Mutating an antibody Fv against a 4Fe-4S ferredoxin-type domain-containing protein

Target sequence: MNLKFKGEDLKQIKIQVFPEKCTGCLRCQLICSFIYEGAFNPLKAKIVVNWVDGEISFKDDCTNCGSCVEYCGYGALKLVEAENV

Starting Fv: VH: QVQLVQSGGEVKKPGASVKVSCKASGYTYTTLYSSWVRQAPGQGLEWMGWIHEKYGITKYAQKVQGRVSMTIDTHTSTANMELRSLRSDDTAVYYCAKILRPPPGSSGPRWKMVWGQGTTVTVSS VL: DVVMTQSPLSLPVTLGQPASISCRSSQSLVNSNGINSLSWFQQRPGQSPRRLIYKASNRISGVPDRFSGSGSGTDFTLKISRVEAEDVGVYYCMQSFTLPLTFGGGTKVEIK

The predicted pose of the binder on its target:
């Protein structure tokens, strides 16, 4: 999430992934698809949990809004500043 | 150790339907997805689709879309695949493959893939 | 759909010699975190497929270390450093980057 304030660029917010903590519950994909597509369809989410290996990635149009972080109950996602990642 | 046991082979006429079952045994892991892959005689592997075991969400390969149904019987831990309106080019060995979440700290891939023994379906006129 | 092209289709190998199998994808298999969603499978005669390699280069537990995977993006290789008689069979690459899952056409390894 990139924010501007008083003409200064704020630090870019990124989502750090910890796939080893992912349980495959799909809450992140469900909330993401609801916010951006108006429906609970994990295939339409901007966050992708690979069904074969559990790896977590993001489509190019992800806004880094952080809703997926809020809804992950297992600590597989964390908001971080881009320079710290 | 998890093993997947599939139902026995079948011979069908064109236009009929076939239902192949896949039961997990000996497993202590959560099953996340059940998937089906077929292999025509002398040919390679072709993915048919998957079903998410908790939510029942399915995705089917375009070639079989409209003719295939995948379901889970959670009572018996059995995945089922039904293929309708059979044609001669549906003759194949049908494999189930499950994606399992092993206990934390396991080595190897975080999500494990296990295959059944295969079920031969022959469609002949 | 992502097309997976394997070469060669047939690979006769002298026992104890190396074997190399190529797999090319029609699009990149690398995700936003640098992970390649590419697996290699072995299918011995009359048996179900067996996964050997995941994420392009990681060996499944119990797979002999003579098997190694390499490559990234669109070009991938499976190598057997010293072929043994038990290695006879057909080898497939598979991409799991996007749906539908697609497999290469297979490479038949035989002892000559």
């Amino acid at each position: 999430m990139n924010l501007k304030f008083k003409g200064e660029d704020l630090k870019q917010i990124k989502i750090q992934v910890f796939p080893e903590k992912c349980t495959g519950c799909l809450r992140c994909q469900l909330i993401c698809s609801f916010i951006y597509e108006g429906a609970f369809n994990p295939l339409k989410a901007k966050i992708v949990v690979n069904w074969v290996d559990g790896e977590i990635s993001f489509k190019d149009d992800c806004t880094n809004c952080g809703s997926c972080v809020e809804y992950c109950g297992y600590g597989a996602l964390k908001l971080v500043e881009a320079e710290n990642v | 150790q998890v093993q997947l046991v599939q139902s026995g082979g079948e011979v069908k006429k064109p236009g009929a339907s076939v239902k192949v079952s896949c039961k997990a045994s000996g497993y202590t892991y959560t099953t996340l997805y059940s998937s089906w892959v077929r292999q025509a005689p002398g040919q390679g592997l072709e993915w048919m689709g998957w079903i998410h075991e908790k939510y029942g969400i399915t995705k089917y390969a375009q070639k079989v879309q409209g003719r295939v149904s995948m379901t889970i019987d959670t009572h018996t831990s059995t995945a089922n695949m039904e293929l309708r309106s059979l044609r001669s080019d549906d003759t194949a060995v049908y494999y189930c493959a499950k994606i399992l979440r092993p206990p934390p700290g396991s080595s190897g891939p975080r999500w494990k893939m296990v295959w059944g023994q295969g079920t031969t379906v022959t469609v002949s006129s | 759909d992502v097309v997976m092209t394997q070469s060669p289709l047939s690979l006769p190998v002298t026992l104890g010699q190396p074997a190399s199998i190529s797999c090319r994808s029609s699009q990149s298999l690398v995700n936003s975190n640098g992970i390649n969603s590419l697996s290699w499978f072995q299918q011995r005669p009359g048996q179900s497929p067996r996964r050997l390699i995941y994420k392009a280069s990681n060996r499944i537990s119990g797979v002999p270390d003579r098997f190694s995977g390499s490559g990234s993006g669109t070009d991938f290789t499976l190598k057997i450093s010293r072929v043994e008689a038990e290695d006879v069979g057909v080898y497939y690459c598979m991409q799991s980057f996007t749906l539908p899952l697609t497999f290469g056409g297979g490479t038949k390894v035989e002892i000559k």

The site on this ferredoxin-type protein included a loop from Cys22 to Leu26, a hydrophobic patch at Leu30, Pro42 and Leu43, and two strands joined by the loop of Trp51, Val52 and Asp53. At the start, both antibody chains packed around target Trp51. Numbering is sequential along each chain rather than by an antibody scheme. Every structure and binding outcome here was computed, and none was measured.

1. Heavy-chain Leu32Ile left the predicted hold on the target tighter than that of the starting design. In CDR-H1, leucine had only grazed target Thr23, whereas isoleucine rested against Gly24. Heavy-chain His52 and Trp111 gained hydrogen bonds to the backbone of the same target loop, and heavy-chain Ile99 met target Val52. Branching closer to the backbone may have let the surfaces sit more snugly. This mutant became the running best.

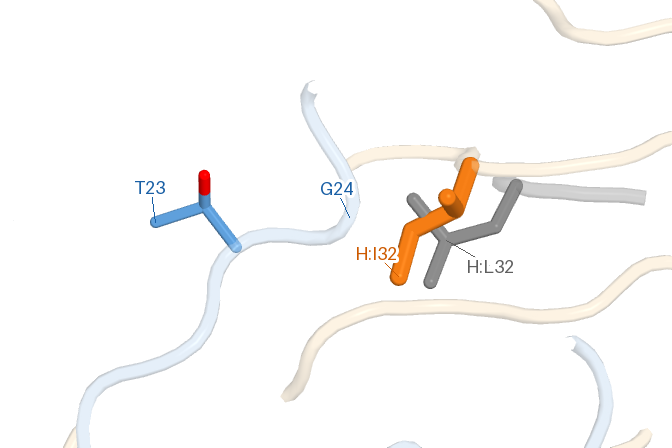
Heavy-chain Leu32Ile beside target Thr23 and Gly24, with the old side chain gray, the new one orange and target residues blue. Only one of the repeated predictions is pictured each time, with dashes for its possible hydrogen bonds; the text counts only contacts that most of the models share.

2. Bearing light-chain Ser96Lys, the antibody was predicted to bind far less strongly than the running best. This CDR-L3 serine had touched target Val52 and hydrogen-bonded through its backbone to target Asn50. The mutant could not be placed reliably, so I can only suspect that a long, charged side chain was hard to fit beside the valine. Serine stayed.

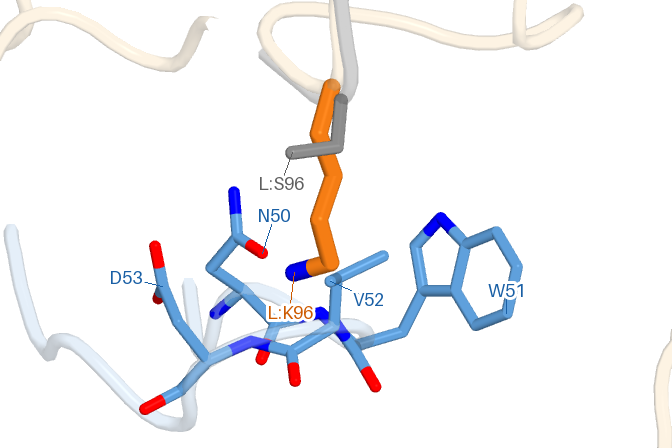
Light-chain Ser96Lys laid onto the earlier design's pose, with target Asn50, Trp51, Val52 and Asp53.

3. Heavy-chain Trp111Met with light-chain Ser32Leu rendered the antibody, by prediction, far less potent at binding. The CDR-H3 tryptophan had bridged two target loops, touching Cys22, Gly24, Trp51, Asp53 and Gly54, while the CDR-L1 serine only skimmed target Ser57 and Phe58. Losing the broad indole ring seemed the likelier cause, but the mutations came together and gave no trustworthy pose. Both were dropped.

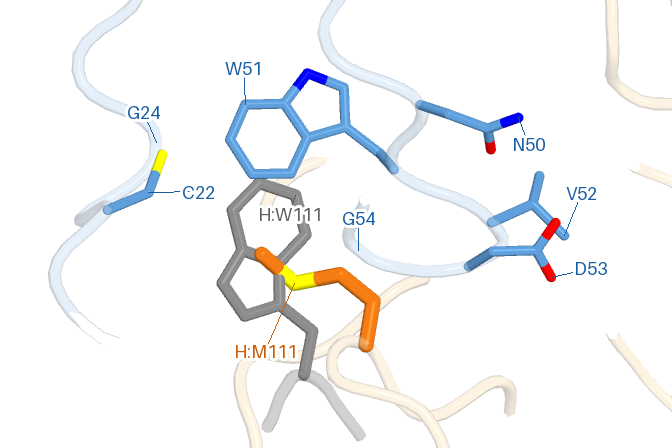
Heavy-chain Trp111Met with target Cys22, Gly24 and Asn50 through Gly54.

4. The way I read it, light-chain Leu101Ala was a gain for predicted binding. In the running best, this CDR-L3 leucine had no stable target contact, and alanine merely brushed target Trp51. Heavy-chain Trp111 picked up target Val52 as heavy-chain Ile99 lost it, and heavy-chain Lys54 came near the like charge of target Arg27. Those contacts did not clearly explain the gain, though less bulk may have helped neighboring loops settle. Alanine was carried forward.

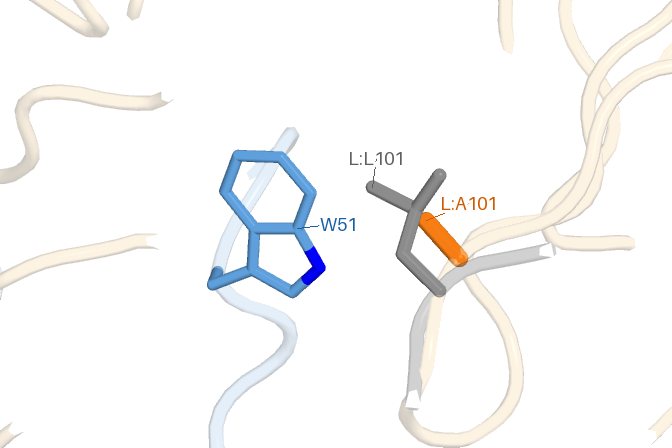
Light-chain Leu101Ala beside target Trp51.

5. What heavy-chain Tyr55Thr plus light-chain Ser96Pro did to modeled binding was improve it. The CDR-H2 tyrosine had hydrogen-bonded to the target's Cys25 backbone and leaned on Leu26 and Leu30, while threonine scarcely reached Cys25 and Leu26. Proline kept the serine's contacts with target Asn50 and Val52, adding packing and a backbone hydrogen bond to Trp51. Its compact, rigid ring plausibly suited that hydrophobic loop. Heavy-chain Arg110 also gained a bond to the backbone of target Pro19. This mutant alone could not divide the credit, and both mutations joined the running best.

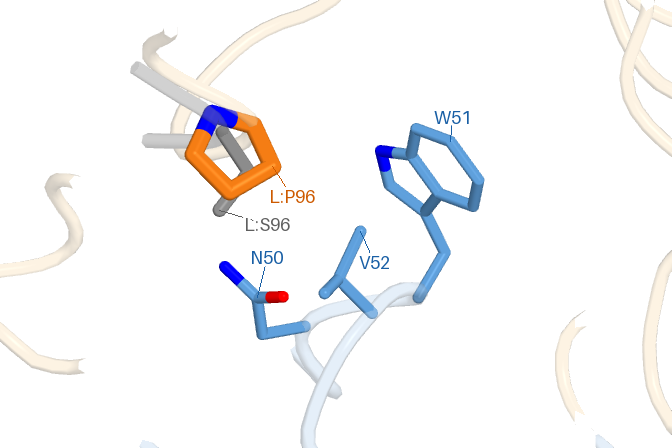
Light-chain Ser96Pro with target Asn50, Trp51 and Val52.

6. As a result of light-chain Leu99Tyr, predicted affinity was neither appreciably gained nor lost. Either side chain lay against target Leu43 and Trp51, suggesting that this CDR-L3 position had room for a ring but little use for one. Heavy-chain Arg110 lost its backbone bonds to target Pro19 and Asp53 without an evident net cost. Leucine stayed.

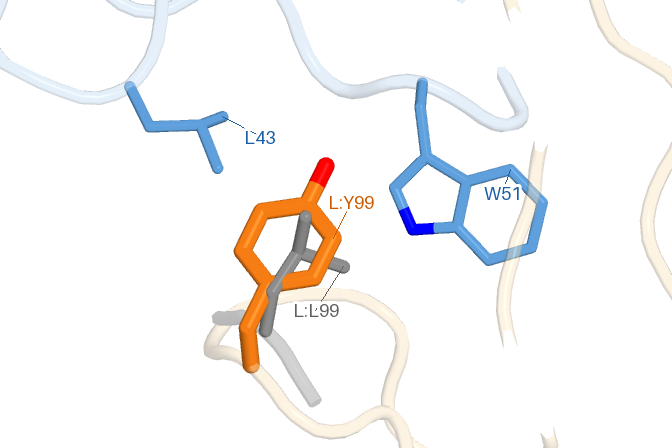
Light-chain Leu99Tyr with target Leu43 and Trp51.

7. Heavy-chain Thr55Tyr left the predicted hold looser than that of the running best. The restored tyrosine again covered target Leu26 and Leu30, but heavy-chain Arg110 came away from target Pro19 and Glu20. Perhaps the ring bought local contact at the expense of the fit elsewhere. Since light-chain Pro96 remained, this reversion showed that threonine contributed in its own right, and it was kept.

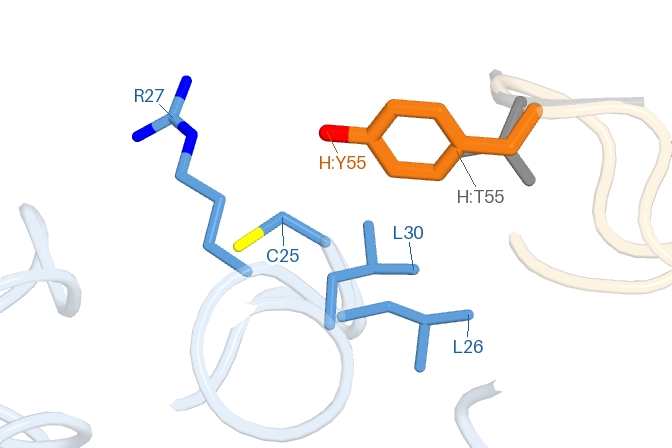
Heavy-chain Thr55Tyr with target Cys25, Leu26, Arg27 and Leu30.

8. Bearing light-chain Ala56Thr and Pro100Ser, the antibody was expected to bind with roughly unchanged strength. Neither alanine nor threonine at the CDR-L2 position consistently touched the target, and neither had the CDR-L3 proline. The new serine made a backbone hydrogen bond to target Trp51 while light-chain Pro96 lost its own, which looked like an even trade. Neither mutation was kept.

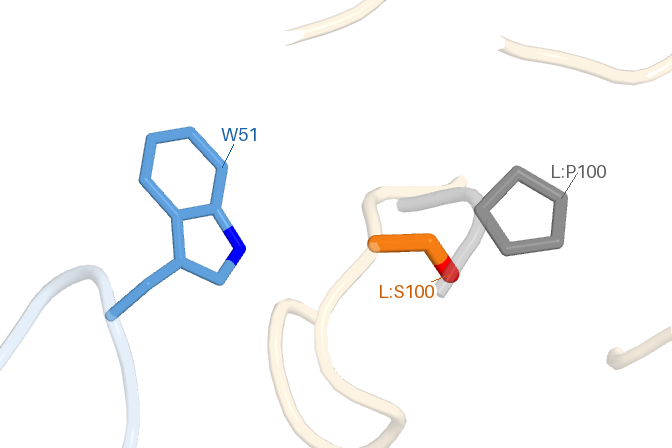
Light-chain Pro100Ser beside target Trp51.

9. Light-chain Pro100Ser alone rendered the modeled antibody far less potent at binding than the running best. Serine again bonded through its backbone to target Trp51, but the heavy chain's contacts shifted. Heavy-chain Ile32, His52 and Ile57 lost their packing against target Gly24, Leu26 and Pro42, respectively, despite new hydrogen bonds to the target backbone at Thr23 and Gly24. Because the same serine had been tolerated in the previous mutant, proline could not simply be called essential, and the contacts did not reveal why the two settled differently. Proline stayed.

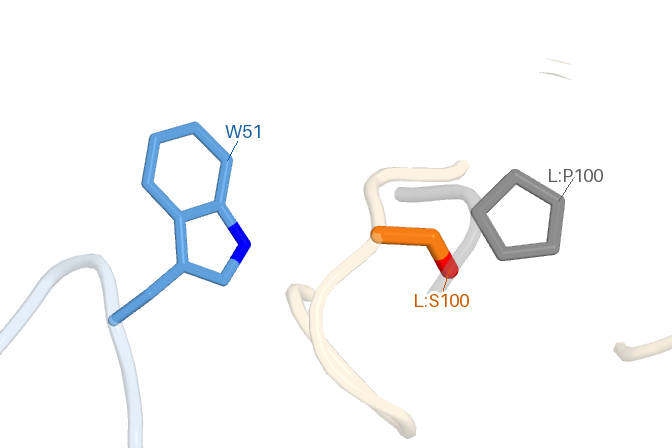
Light-chain Pro100Ser near target Trp51, with the old antibody laid onto the new pose.

10. The way I saw it, light-chain Leu99Tyr with Pro100Ser was a non-event for predicted binding. Tyrosine kept the leucine's contact with target Leu43 but exchanged Trp51 for Val48. The backbone bond to target Trp51 again passed from light-chain Pro96 to Ser100. Once more the serine was tolerated alongside another mutation, for no clear reason, and the running best stood.

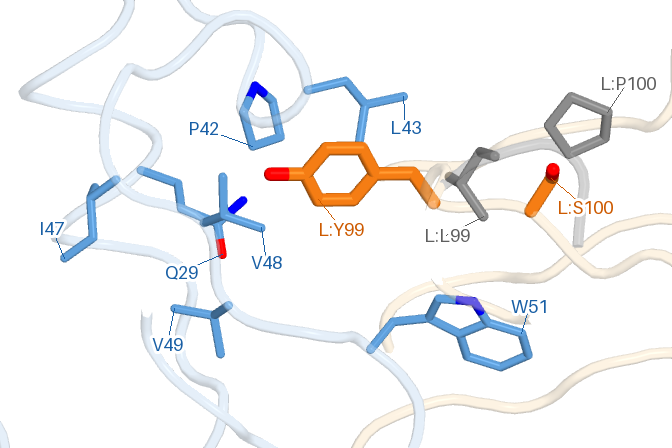
Light-chain Leu99Tyr and Pro100Ser with target residues including Pro42, Leu43, Val48 and Trp51.

11. What heavy-chain Tyr33Gly did to computed binding was reduce it. The CDR-H1 ring had lain against target Trp51, and glycine offered no lasting contact. Heavy-chain Met113 reached that tryptophan instead, but heavy-chain Ile32 lost target Gly24. Glycine probably removed one wall of the pocket around the tryptophan and made the loop more flexible. The mutation was dropped.

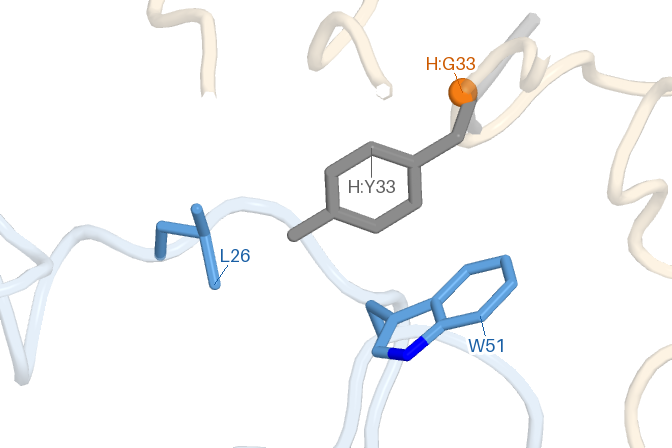
Heavy-chain Tyr33Gly with target Leu26 and Trp51.

12. As a result of heavy-chain Tyr33Phe, expected affinity stayed about where it was. Phenylalanine preserved the packing against target Trp51 and also met Leu26, while light-chain Pro96 lost its bond to target Asn50. Read alongside the glycine mutant, this suggested that the ring mattered and its hydroxyl was dispensable. The running best kept tyrosine.

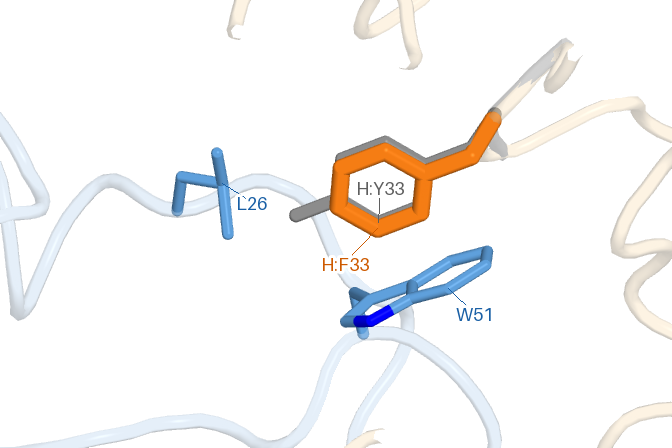
Heavy-chain Tyr33Phe with target Leu26 and Trp51.

13. Heavy-chain Trp111Met with light-chain Asn31Gln left the predicted hold far looser. Methionine retained only target Val52 and Gly54, giving up Cys22, Gly24, Trp51 and Asp53, and it had no counterpart to the indole NH for bonding to the Cys22 backbone. In CDR-L1, the asparagine's packing against target Ser57 gave way to glancing contacts. Both mutants carrying this methionine fared badly, which pointed to the tryptophan, although it was never changed alone. Neither mutation was kept.

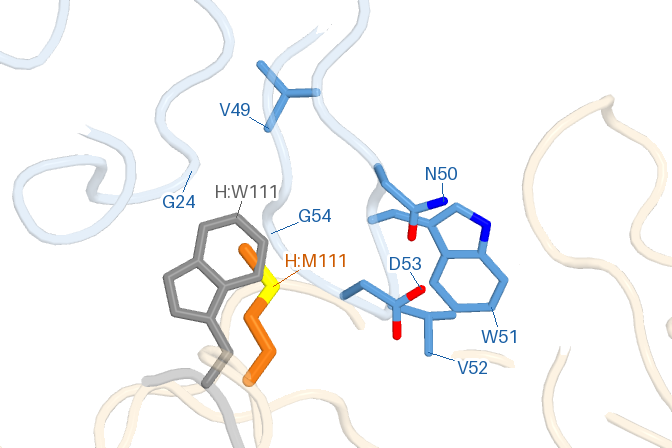
Heavy-chain Trp111Met with target Gly24 and Val49 through Gly54.

14. Bearing heavy-chain Ile57Gly, the antibody was predicted to bind far less strongly. The CDR-H2 isoleucine had covered target Leu30 and Pro42, a nonpolar surface that glycine could not reach. Light-chain Leu99 also lost target Leu43 and Trp51, and the salt bridge from heavy-chain Arg110 to target Glu55 broke. I inferred that this hydrophobic contact helped seat the whole Fv. Isoleucine stayed.

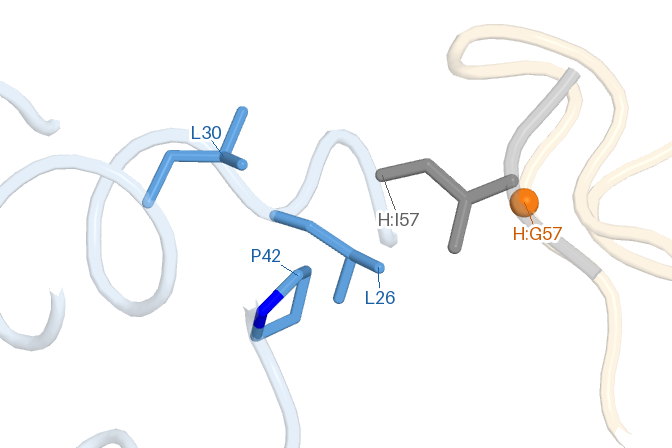
Heavy-chain Ile57Gly with target Leu26, Leu30 and Pro42.

15. Light-chain Asn31Lys appeared, in the prediction, to leave the antibody about as potent at binding as the running best. Lysine lost the asparagine's contact with target Ser57 and found no steady partner. Light-chain Phe97 gained packing against target Val48 and Asn50, perhaps offsetting contacts lost by light-chain Lys55, Pro96 and Leu99. The mutation was not carried forward.

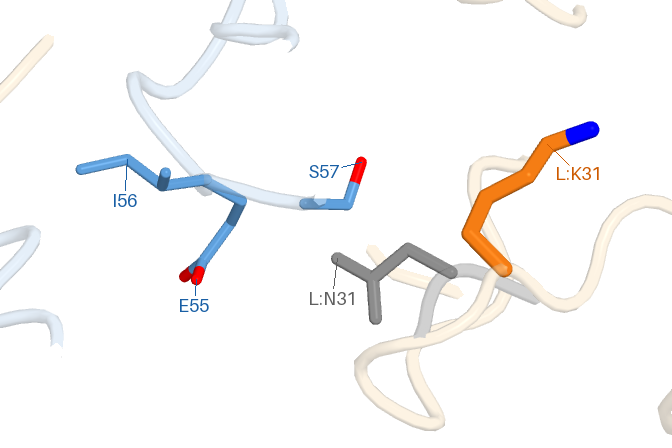
Light-chain Asn31Lys with target Glu55, Ile56 and Ser57.

The best design overall was mutant 5, carrying heavy-chain Leu32Ile and Tyr55Thr with light-chain Ser96Pro and Leu101Ala. It was predicted to bind far better than the start, and its interface was modeled with confidence.

Final Fv: VH: QVQLVQSGGEVKKPGASVKVSCKASGYTYTTIYSSWVRQAPGQGLEWMGWIHEKTGITKYAQKVQGRVSMTIDTHTSTANMELRSLRSDDTAVYYCAKILRPPPGSSGPRWKMVWGQGTTVTVSS VL: DVVMTQSPLSLPVTLGQPASISCRSSQSLVNSNGINSLSWFQQRPGQSPRRLIYKASNRISGVPDRFSGSGSGTDFTLKISRVEAEDVGVYYCMQPFTLPATFGGGTKVEIK

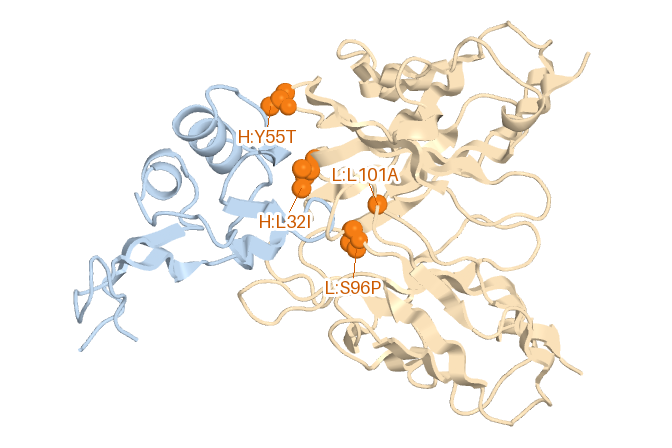
The whole final complex, with the target pale blue, the antibody pale orange and the side chains that differ from the start as orange spheres.

The predictions favored a hydrophobic pocket around target Trp51, with an aromatic ring at heavy-chain 33 and either leucine or tyrosine at light-chain 99. They favored isoleucine at heavy-chain 57 over target Leu30 and Pro42 and, judging from paired mutations, tryptophan at heavy-chain 111 spanning both target loops. Heavy-chain Arg110 and light-chain Lys55 supplied positive partners for target Glu55, though neither was tested by mutation.

Around that core, the predictions preferred isoleucine at heavy-chain 32 and compact residues elsewhere: threonine at heavy-chain 55, alanine at light-chain 101 and, without an isolated test, proline at light-chain 96. They argued against glycine at heavy-chain 33 or 57, methionine at heavy-chain 111, tyrosine at heavy-chain 55 and lysine at light-chain 96. Proline was the safer choice at light-chain 100, where serine added a hydrogen bond yet never improved predicted binding.